Mutating an antibody Fv against ribosomal protein uL23

A single leucine, the only strand residue in a site otherwise built from helix and loop, marks our patch of bacterial uL23, a protein of the large ribosomal subunit.

The target sequence: MHPLEVLRRPVVTEKSVLMAEEGKYVFQTHPNANKMQIKEAVTQAFEVTVLKVNTLTMPGKRRRSRQRGGWESRSKAWKKAIVTLAPGERIELFESP

The starting Fv: VH: EVQLVESGGGLIQPGGSLRLSCVVSGFTVSRYNMSWIRQAPGKGLEWVSVIDADGKLAYADSVKGRFTISRDSSQNTLYLQMNSLRAEDTAVYYCARLPSMSSAWGQGTLVTVSS VL: DIQMTQSPSPLSASVGDRVTITCQASQDILTVLNWYQQKPGKAPKLLIHDATRLKAGVPSRFSGSGSGTDFTFTISSLQPEDIATYYCQQLVSRHRTFGGGTKVEIK

Predicted complex (target, then binder):
């Protein structure tokens, strides 16, 4: 899997913003990406030292139209990754002036 | 392009002081962990000090209390203030940005501490 | 501080030989280890990061392996231009300590 296909977007919630203060960053990644691919992609994209990656595979949500026309659709599975950086390293997810 | 240029080395007597400078370009000095690393003639690399992106400092035991690392974001420059210099501080001093894959080093500046 | 122990030092080998250098950490550093090459009068040059990953432009005869406390750096076929001193460095902690170095010489 090409490194540019691994990281999809940062996950920004109240909890994930607090985790960033502890050097932990949350991303949505390709569901087929493994921990090593995620580690490499973060390292290359942000030029940081990654200590570890924890992942959670998230199932897709069922859509409301699941019974219409006998169809049921499900959004694609995605992967949540929590990336822990070496002490004192940061990722700037939102550019400030 | 990433560049780091050290200066301020020279010959100094024991007990003297020197201030090393490292002017960086191609990145912002305050966004990275910046280190000083030294190498005595014919010897290996020795980590000396770091200032991280959060401004937290650390020093090797051999220099603690005598050396002070600092930076000036407006001049994009890293500093090492060296006080109470000893003969064993004689080395080439390197300024380095040390993220995992994108480490970058300066050319080094020689500090000689001799009577 | 995390102590990094390199061996052998020095190392003599012939052109074409497989060269193996080891680095042992005093505690678990995961895979967060760099290998550097330093030629006389020059600043160190990064060859391998994260224990196994070659930096772009580094010849494929260089490789790294290991995790935890035991790491290995290998030159599959030594070339004359590979004469240098090689260092490992851990980056797990703020005190980013180096191994003692391995000077590789031609017999």
């Amino acid at each position: 899997m090409h490194p540019l296909e691994v990281l999809r977007r940062p996950v920004v919630t109240e909890k994930s913003v607090l985790m960033a203060e502890e050097g932990k960053y949350v991303f949505q990644t390709h569901p087929n990406a493994n921990k090593m691919q995620i580690k490499e992609a973060v390292t290359q994209a942000f030029e940081v030292t990654v200590l570890k990656v924890n992942t959670l595979t998230m199932p897709g949500k069922r859509r409301r139209s699941r019974q219409r026309g006998g169809w049921e659709s499900r959004s694609k599975a995605w992967k949540k990754a929590i990336v822990t950086l070496a002490p004192g390293e940061r990722i700037e997810l939102f550019e400030s002036p | 392009e990433v560049q780091l240029v050290e200066s301020g080395g020279g010959l100094i007597q024991p007990g003297g002081s020197l201030r090393l400078s490292c002017v960086v370009s191609g990145f912002t000095v305050s966004r990275y962990n910046m280190s000083w690393i030294r190498q005595a003639p014919g010897k290996g690399l020795e980590w000396v000090s770091v200032i991280d992106a959060d401004g937290k400092l650390a020093y090797a035991d051999s220099v603690k209390g005598r050396f002070t690392i600092s930076r000036d974001s407006s001049q994009n420059t890293l500093y090492l203030q060296m006080n109470s210099l000893r003969a064993e501080d004689t080395a080439v001093y390197y300024c380095a940005r040390l993220p995992s894959m994108s480490s970058a080093w300066g050319q080094g500046t020689l500090v000689t501490v001799s009577s | 501080d995390i102590q990094m122990t390199q061996s052998p030092s020095p190392l003599s080998a012939s052109v074409g030989d497989r060269v193996t250098i080891t680095c042992q950490a005093s505690q678990d550093i995961l895979t967060v280890l760099n290998w550097y090459q330093q030629k006389p009068g020059k600043a160190p040059k990064l060859l391998i990061h994260d224990a196994t990953r070659l930096k772009a432009g580094v010849p494929s005869r260089f490789s790294g392996s290991g995790s935890g406390t035991d790491f290995t750096f290998t030159i599959s076929s030594l070339q004359p231009e590979d004469i240098a001193t090689y260092y490992c460095q851990q980056l797990v902690s703020r005190h980013r300590t180096f191994g003692g170095g391995t000077k590789v010489e031609i017999k």

All structures here are predictions, and every effect on binding is computed from them, not measured. Numbering runs sequentially along each chain, not by an antibody scheme, and binder residues are marked VH or VL.

That leucine is target L51, and VL L30, V32 and V92 gather around it. Elsewhere, VL meets the target helix at K39 and E40, CDR-H3 lies along target T43 to T49, and CDR-H2 faces the target loop around G88. Each trial is made on the best design so far, the incumbent, and compared with it.

1. What happens with VL D50V, when this CDR-L2 aspartate lies against target K39 and forms a salt bridge with it? The modelled interface deteriorates sharply. No reliable pose emerges, but valine cannot pair with a charge, so the lysine is probably left without its partner.

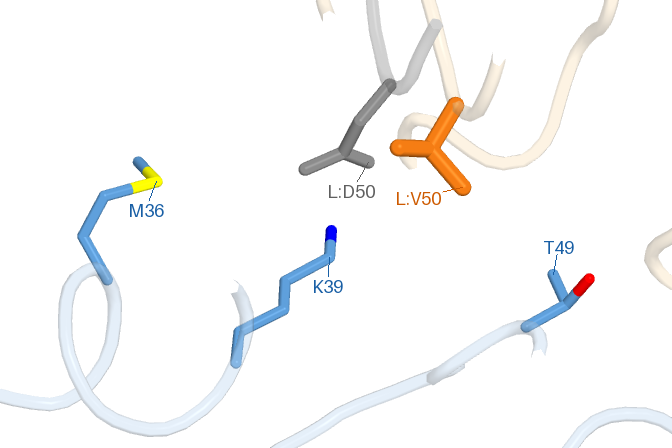
VL D50V near target M36, K39 and T49, with the old side chain gray, the new one orange and target residues blue. In every panel, a dashed line is a polar contact in that particular model; some don't hold up in repeat predictions, and the text doesn't count them.

2. VH D52 rests on target G88, while VH D54 and VL R53 form salt bridges with target R90 and E40, respectively. What do VH D52R, VH D54L and VL R53N do together? Predicted affinity is far lower. The complex cannot be placed with confidence. Removing charge pairs may contribute, but we cannot divide the blame.

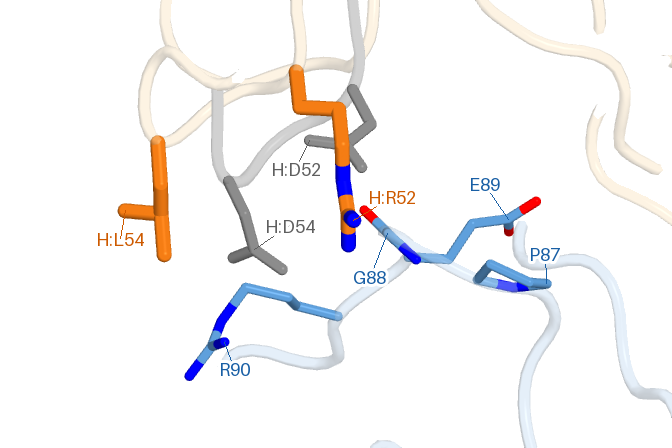
VH D54L and D52R, laid onto the incumbent's pose, with target P87, G88, E89 and R90.

3. VH R31 grazes target E92 and E95, VH R97 grazes target E47, and VH S100 sits against target T49 with a backbone hydrogen bond. How do VH R31F, R97P and S100V fare? The predicted effect is strongly negative, with no dependable pose. Proline or a branched valine could distort CDR-H3, though neither is tested alone.

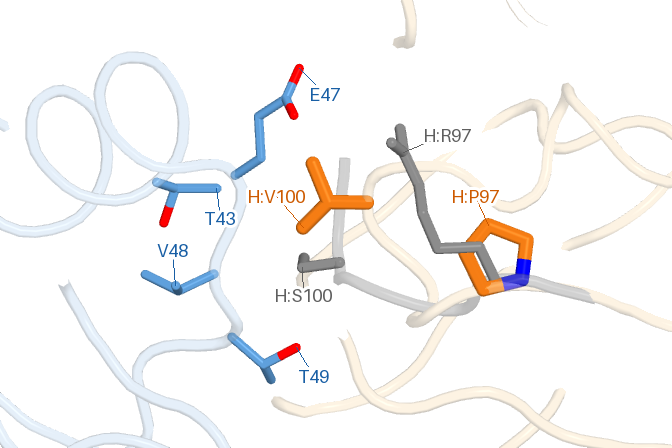
VH S100V and R97P, laid onto the incumbent's pose, with target T43, E47, V48 and T49.

4. What does VH D52R do by itself, at the aspartate resting on target G88? The modelled interface again deteriorates badly, and the pose is uncertain. This mutation alone suffices for a large loss, perhaps because a long, positive side chain fits poorly against a loop that carries target R90.

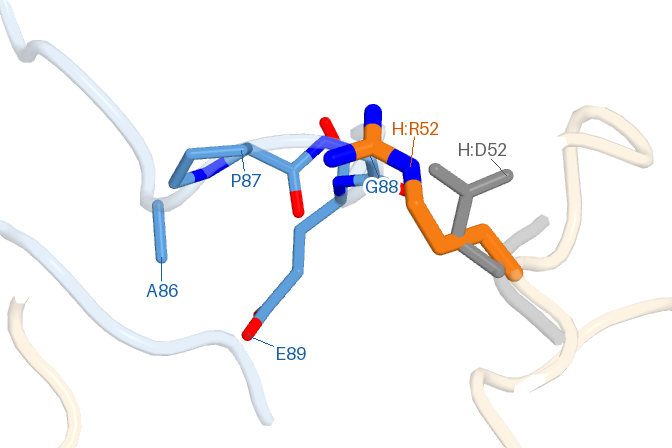
VH D52R, laid onto the incumbent's pose, with target A86, P87, G88 and E89.

5. And if VH D52Q puts a neutral amide at that same contact with target G88? Predicted affinity is lower, though less drastically than with arginine. Without a trustworthy pose, we can only infer that aspartate's short reach, its charge, or both matter here.

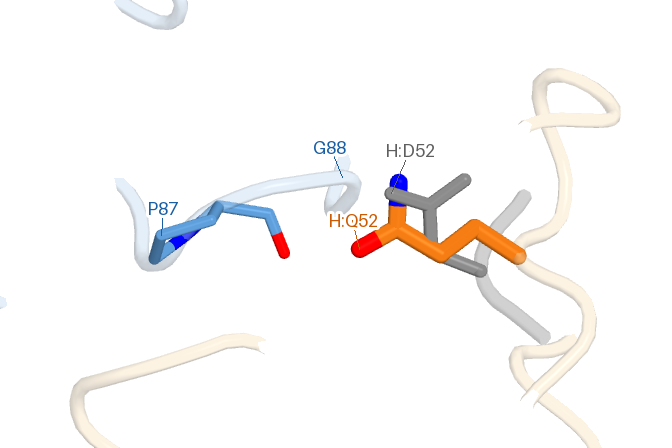
VH D52Q beside target P87 and G88.

6. VH P99 skims target E47 and T49, VL R53 pairs with target E40, and VL V92 leans on target L51. What comes of VH P99V, VL R53K and VL V92Y? The modelled interface improves greatly, and all three enter the incumbent. VH V99 now packs against target E47, as does VH Y32. VL Y92 keeps the leucine contact, while VL K53 gives up the salt bridge and only brushes target M36 and E40. A closer fit around target E47 may explain the gain, but this trial cannot separate the mutations.

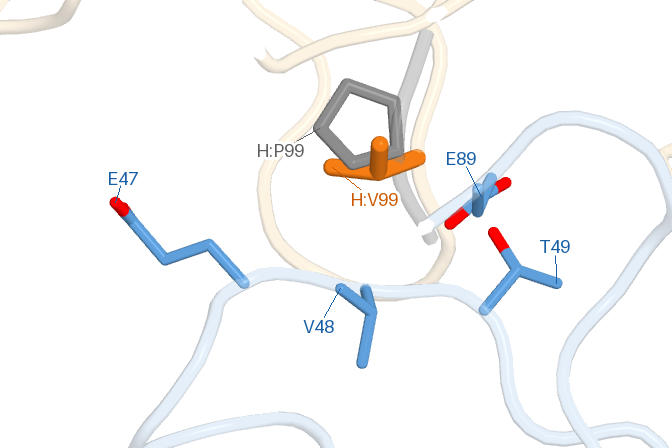
VH P99V with target E47, V48, T49 and E89.

7. What if VH V99P returns proline to the position packed against target E47, leaving both VL mutations in place? Predicted affinity is much lower, so valine stays. Proline again only skims target E47 and T49, and VH Y32 loses its packing on that glutamate. This isolates valine as important, probably because it lets CDR-H3 settle in a way that proline's ring prevents.

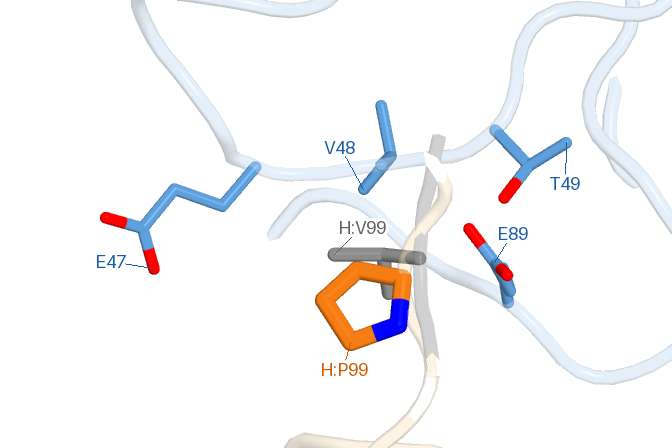
VH V99P with target E47, V48, T49 and E89.

8. In the incumbent, VH N33 of CDR-H1 makes only glancing contact with target P87. What does VH N33S change? The predicted effect is about neutral, and asparagine is retained. Serine just reaches target G88, so one marginal contact seems to replace another.

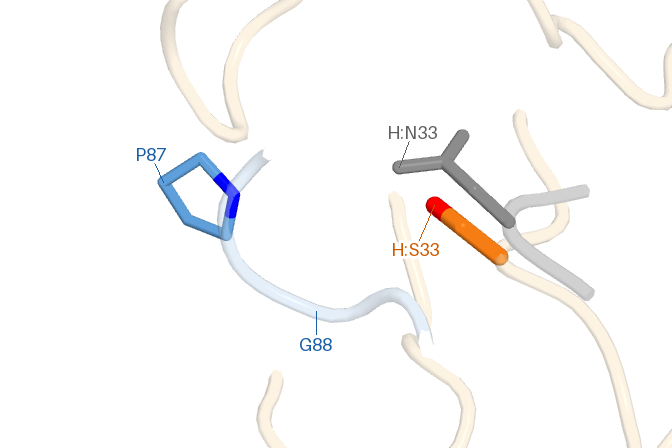
VH N33S beside target P87 and G88.

9. VH M101 in CDR-H3 lies against T43 and Q44 of the target helix. What follows when VH M101A cuts it to a methyl group? Predicted affinity is higher, and this variant becomes the incumbent. Alanine hardly reaches those residues, but framework residue VL H49 gains a hydrogen bond to target E40, and VL D50 recovers its packing against target K39. Removing bulk may let VL sit closer to the helix.

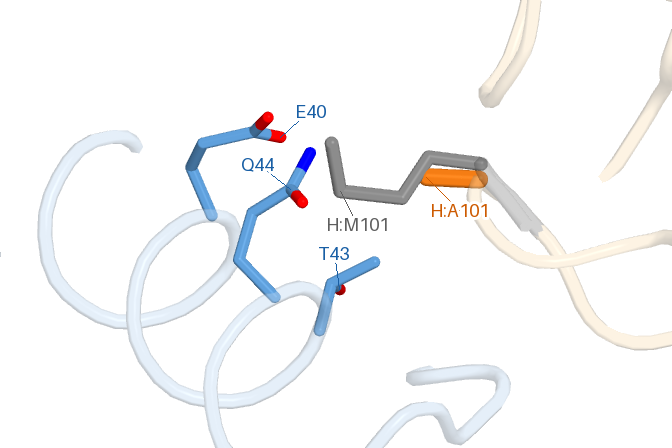
VH M101A with target E40, T43 and Q44.

10. How does the design respond to VL R96Y, which replaces the CDR-L3 arginine salt-bridged to target E89? The modelled interface holds roughly level, and the incumbent stands. Tyrosine only grazes the glutamate, while VH N33 gains packing against target G88 and VL R94 against target P87. These contacts may offset the lost bridge.

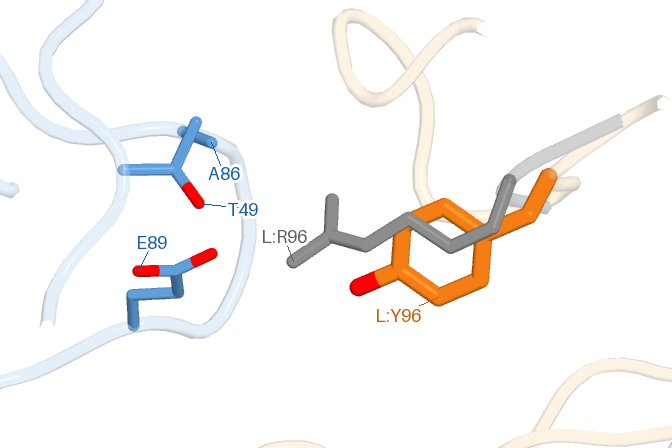
VL R96Y with target T49, A86 and E89.

11. VH S102 in CDR-H3 sits against target E47. What happens when VH S102A removes its hydroxyl? Predicted affinity is essentially unchanged, so serine remains. Alanine keeps the contact, which suggests that the hydroxyl is dispensable. Elsewhere, VH R31 gains a salt bridge to target E95, and VH V99 loses its packing against target V48.

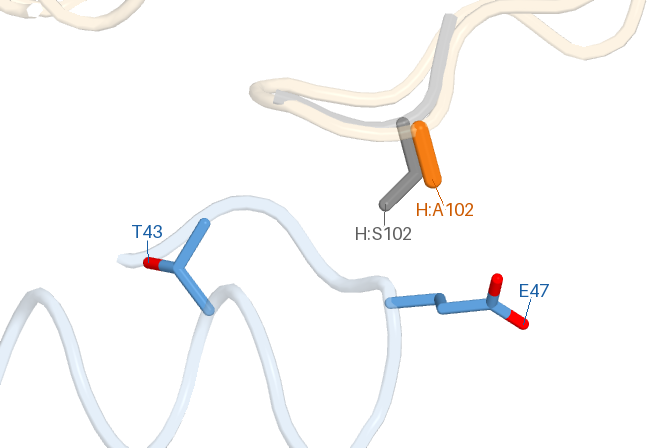
VH S102A beside target T43 and E47.

12. What about a ring against target G88, through VH D52H? The predicted effect is negative. Histidine contacts both target P87 and G88, VH N33 also meets that glycine, and VH R31 pairs with target E92. However, the backbone hydrogen bond from VH A53 to target G88 disappears, along with the salt bridge from VH D54 to target R90. The ring probably shifts CDR-H2, costing polar bonds worth more than the added contacts.

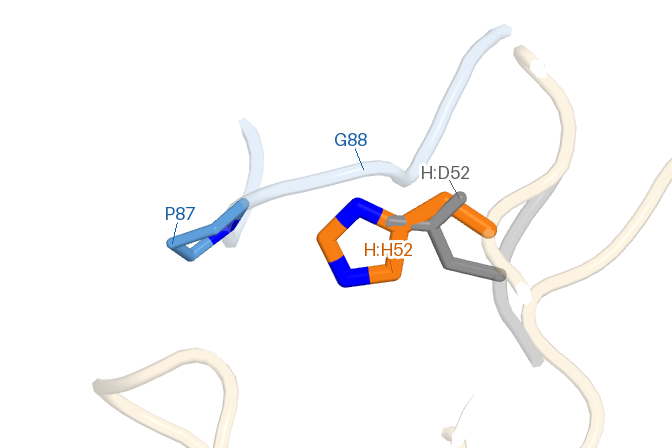
VH D52H beside target P87 and G88.

13. Suppose VH D52H and VH S102A, at the contacts with target G88 and E47, come with VL T52S, at a CDR-L2 position with no lasting target contact. What then? The modelled interface deteriorates. Both VH positions keep their partners, VL S52 stays uninvolved, and VL R94 meets target P87. The bridge between VH D54 and target R90 is lost again, so histidine is the likely cause, given its behavior alone.

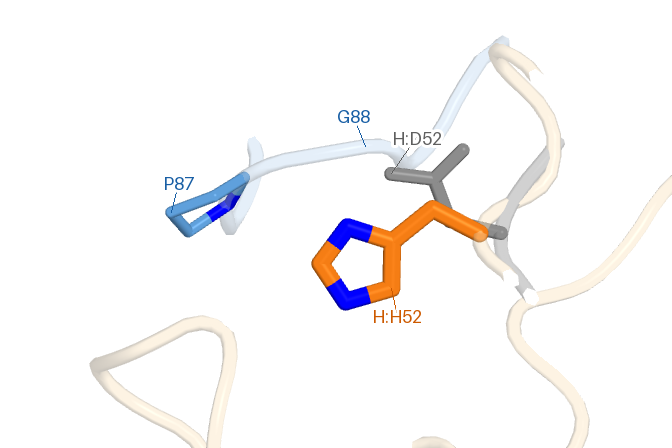
VH D52H in the combined variant, with target P87 and G88.

14. VL V32 in CDR-L1 presses on target L51. Where does VL V32A leave us? Predicted affinity is about the same, and valine is kept. Alanine scarcely reaches the leucine, and VL H49 loses its hydrogen bond to target E40, but VL L91 now packs against target T49. The interface appears to compensate by rearranging.

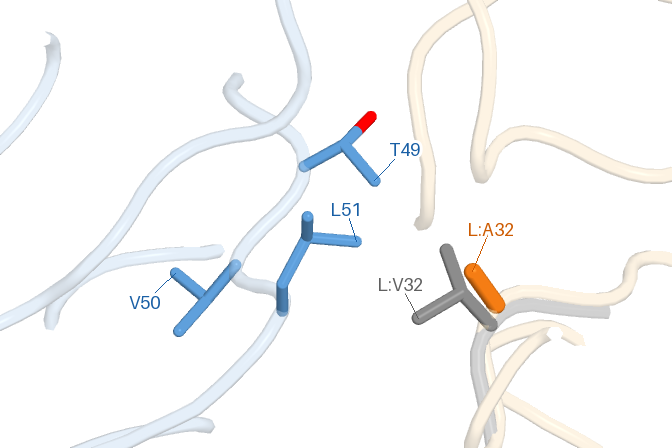
VL V32A with target T49, V50 and L51.

15. VH L98 lightly touches target T49 and E89, VH S102 lies on target E47, and VL V32 on target L51. What do VH L98Y, VH S102R and VL V32I bring? The predicted effect is heavily negative, and no credible pose results. All three add bulk, so crowding is plausible, but no single culprit can be named.

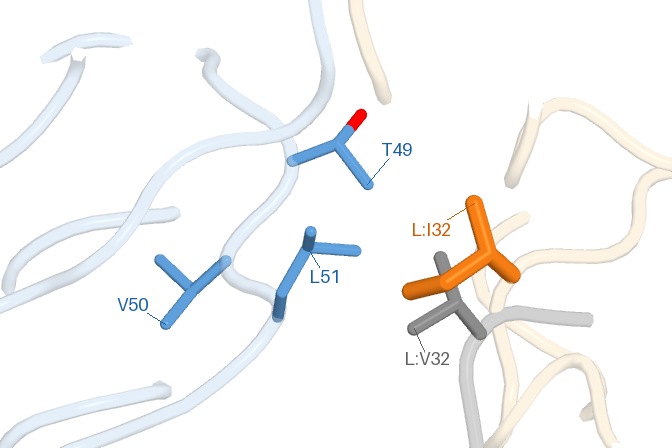
VL V32I with target T49, V50 and L51.

16. VH S30 has no steady target partner, VH D52 rests on target G88, and VH L98 brushes target T49 and E89. How do VH S30N, D52I and L98I turn out? Predicted affinity is far lower, with a pose too uncertain to read. Earlier trials cast suspicion on losing the aspartate, although the other mutations may contribute.

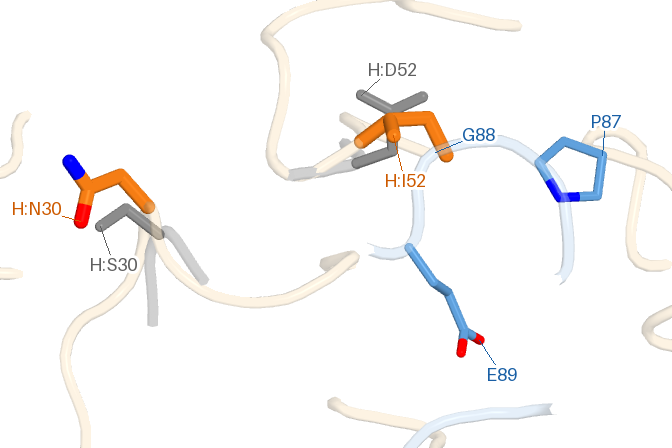
VH D52I and S30N with target P87, G88 and E89.

17. What does VL H95S do at a CDR-L3 position that makes no consistent contact with the target? The modelled interface is neither better nor worse overall, and the incumbent stays. Serine finds no steady partner either, which probably explains the tolerance. A salt bridge appears between VH R31 and target E92 without evident benefit.

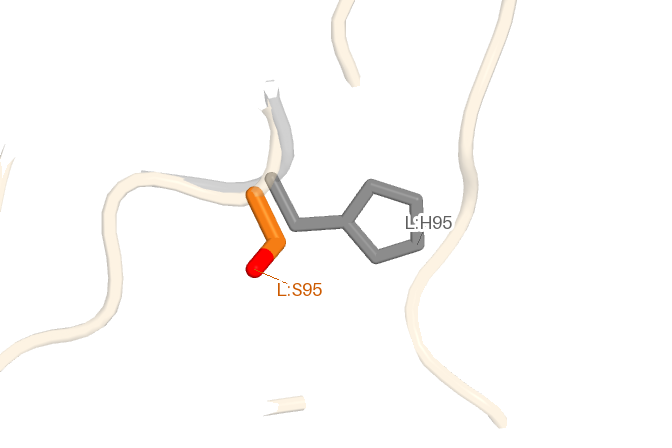
VL H95S, with no target residue near enough to be drawn.

The best design carries VH P99V, VH M101A, VL R53K and VL V92Y. Its interface is confidently modelled, and its predicted affinity is far higher than that of the starting Fv.

Its sequence: VH: EVQLVESGGGLIQPGGSLRLSCVVSGFTVSRYNMSWIRQAPGKGLEWVSVIDADGKLAYADSVKGRFTISRDSSQNTLYLQMNSLRAEDTAVYYCARLVSASSAWGQGTLVTVSS VL: DIQMTQSPSPLSASVGDRVTITCQASQDILTVLNWYQQKPGKAPKLLIHDATKLKAGVPSRFSGSGSGTDFTFTISSLQPEDIATYYCQQLYSRHRTFGGGTKVEIK

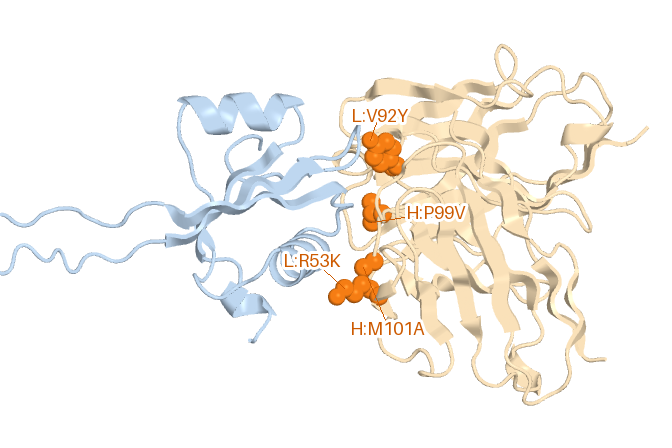
The whole final complex, with the target pale blue, the binder pale orange and the side chains that differ from the start as orange spheres.

So what does this target want from a binder? At target E47 to T49, the predictions favor a compact, closely fitted CDR-H3: valine at VH 99, the backbone hydrogen bond of VH S100, and a small residue at VH 102, with VH Y32 and R97 as polar partners for the glutamate. At the target helix, they favor alanine over methionine at VH 101, and an aspartate at VL 50 to pair with target K39.

At the target's G88 loop, they favor aspartate at VH 52, alongside the backbone bond from VH A53 and the salt bridge from VH D54 to target R90. Target L51 takes nonpolar or aromatic neighbors at VL 30, 32 and 92, though alanine is tolerated at VL 32. The salt bridge from VL R96 to target E89 also appears replaceable.

The predictions argue against proline at VH 99, larger residues at VH 52 and a nonpolar residue at VL 50. Less certainly, they argue against enlarging several interface side chains at once.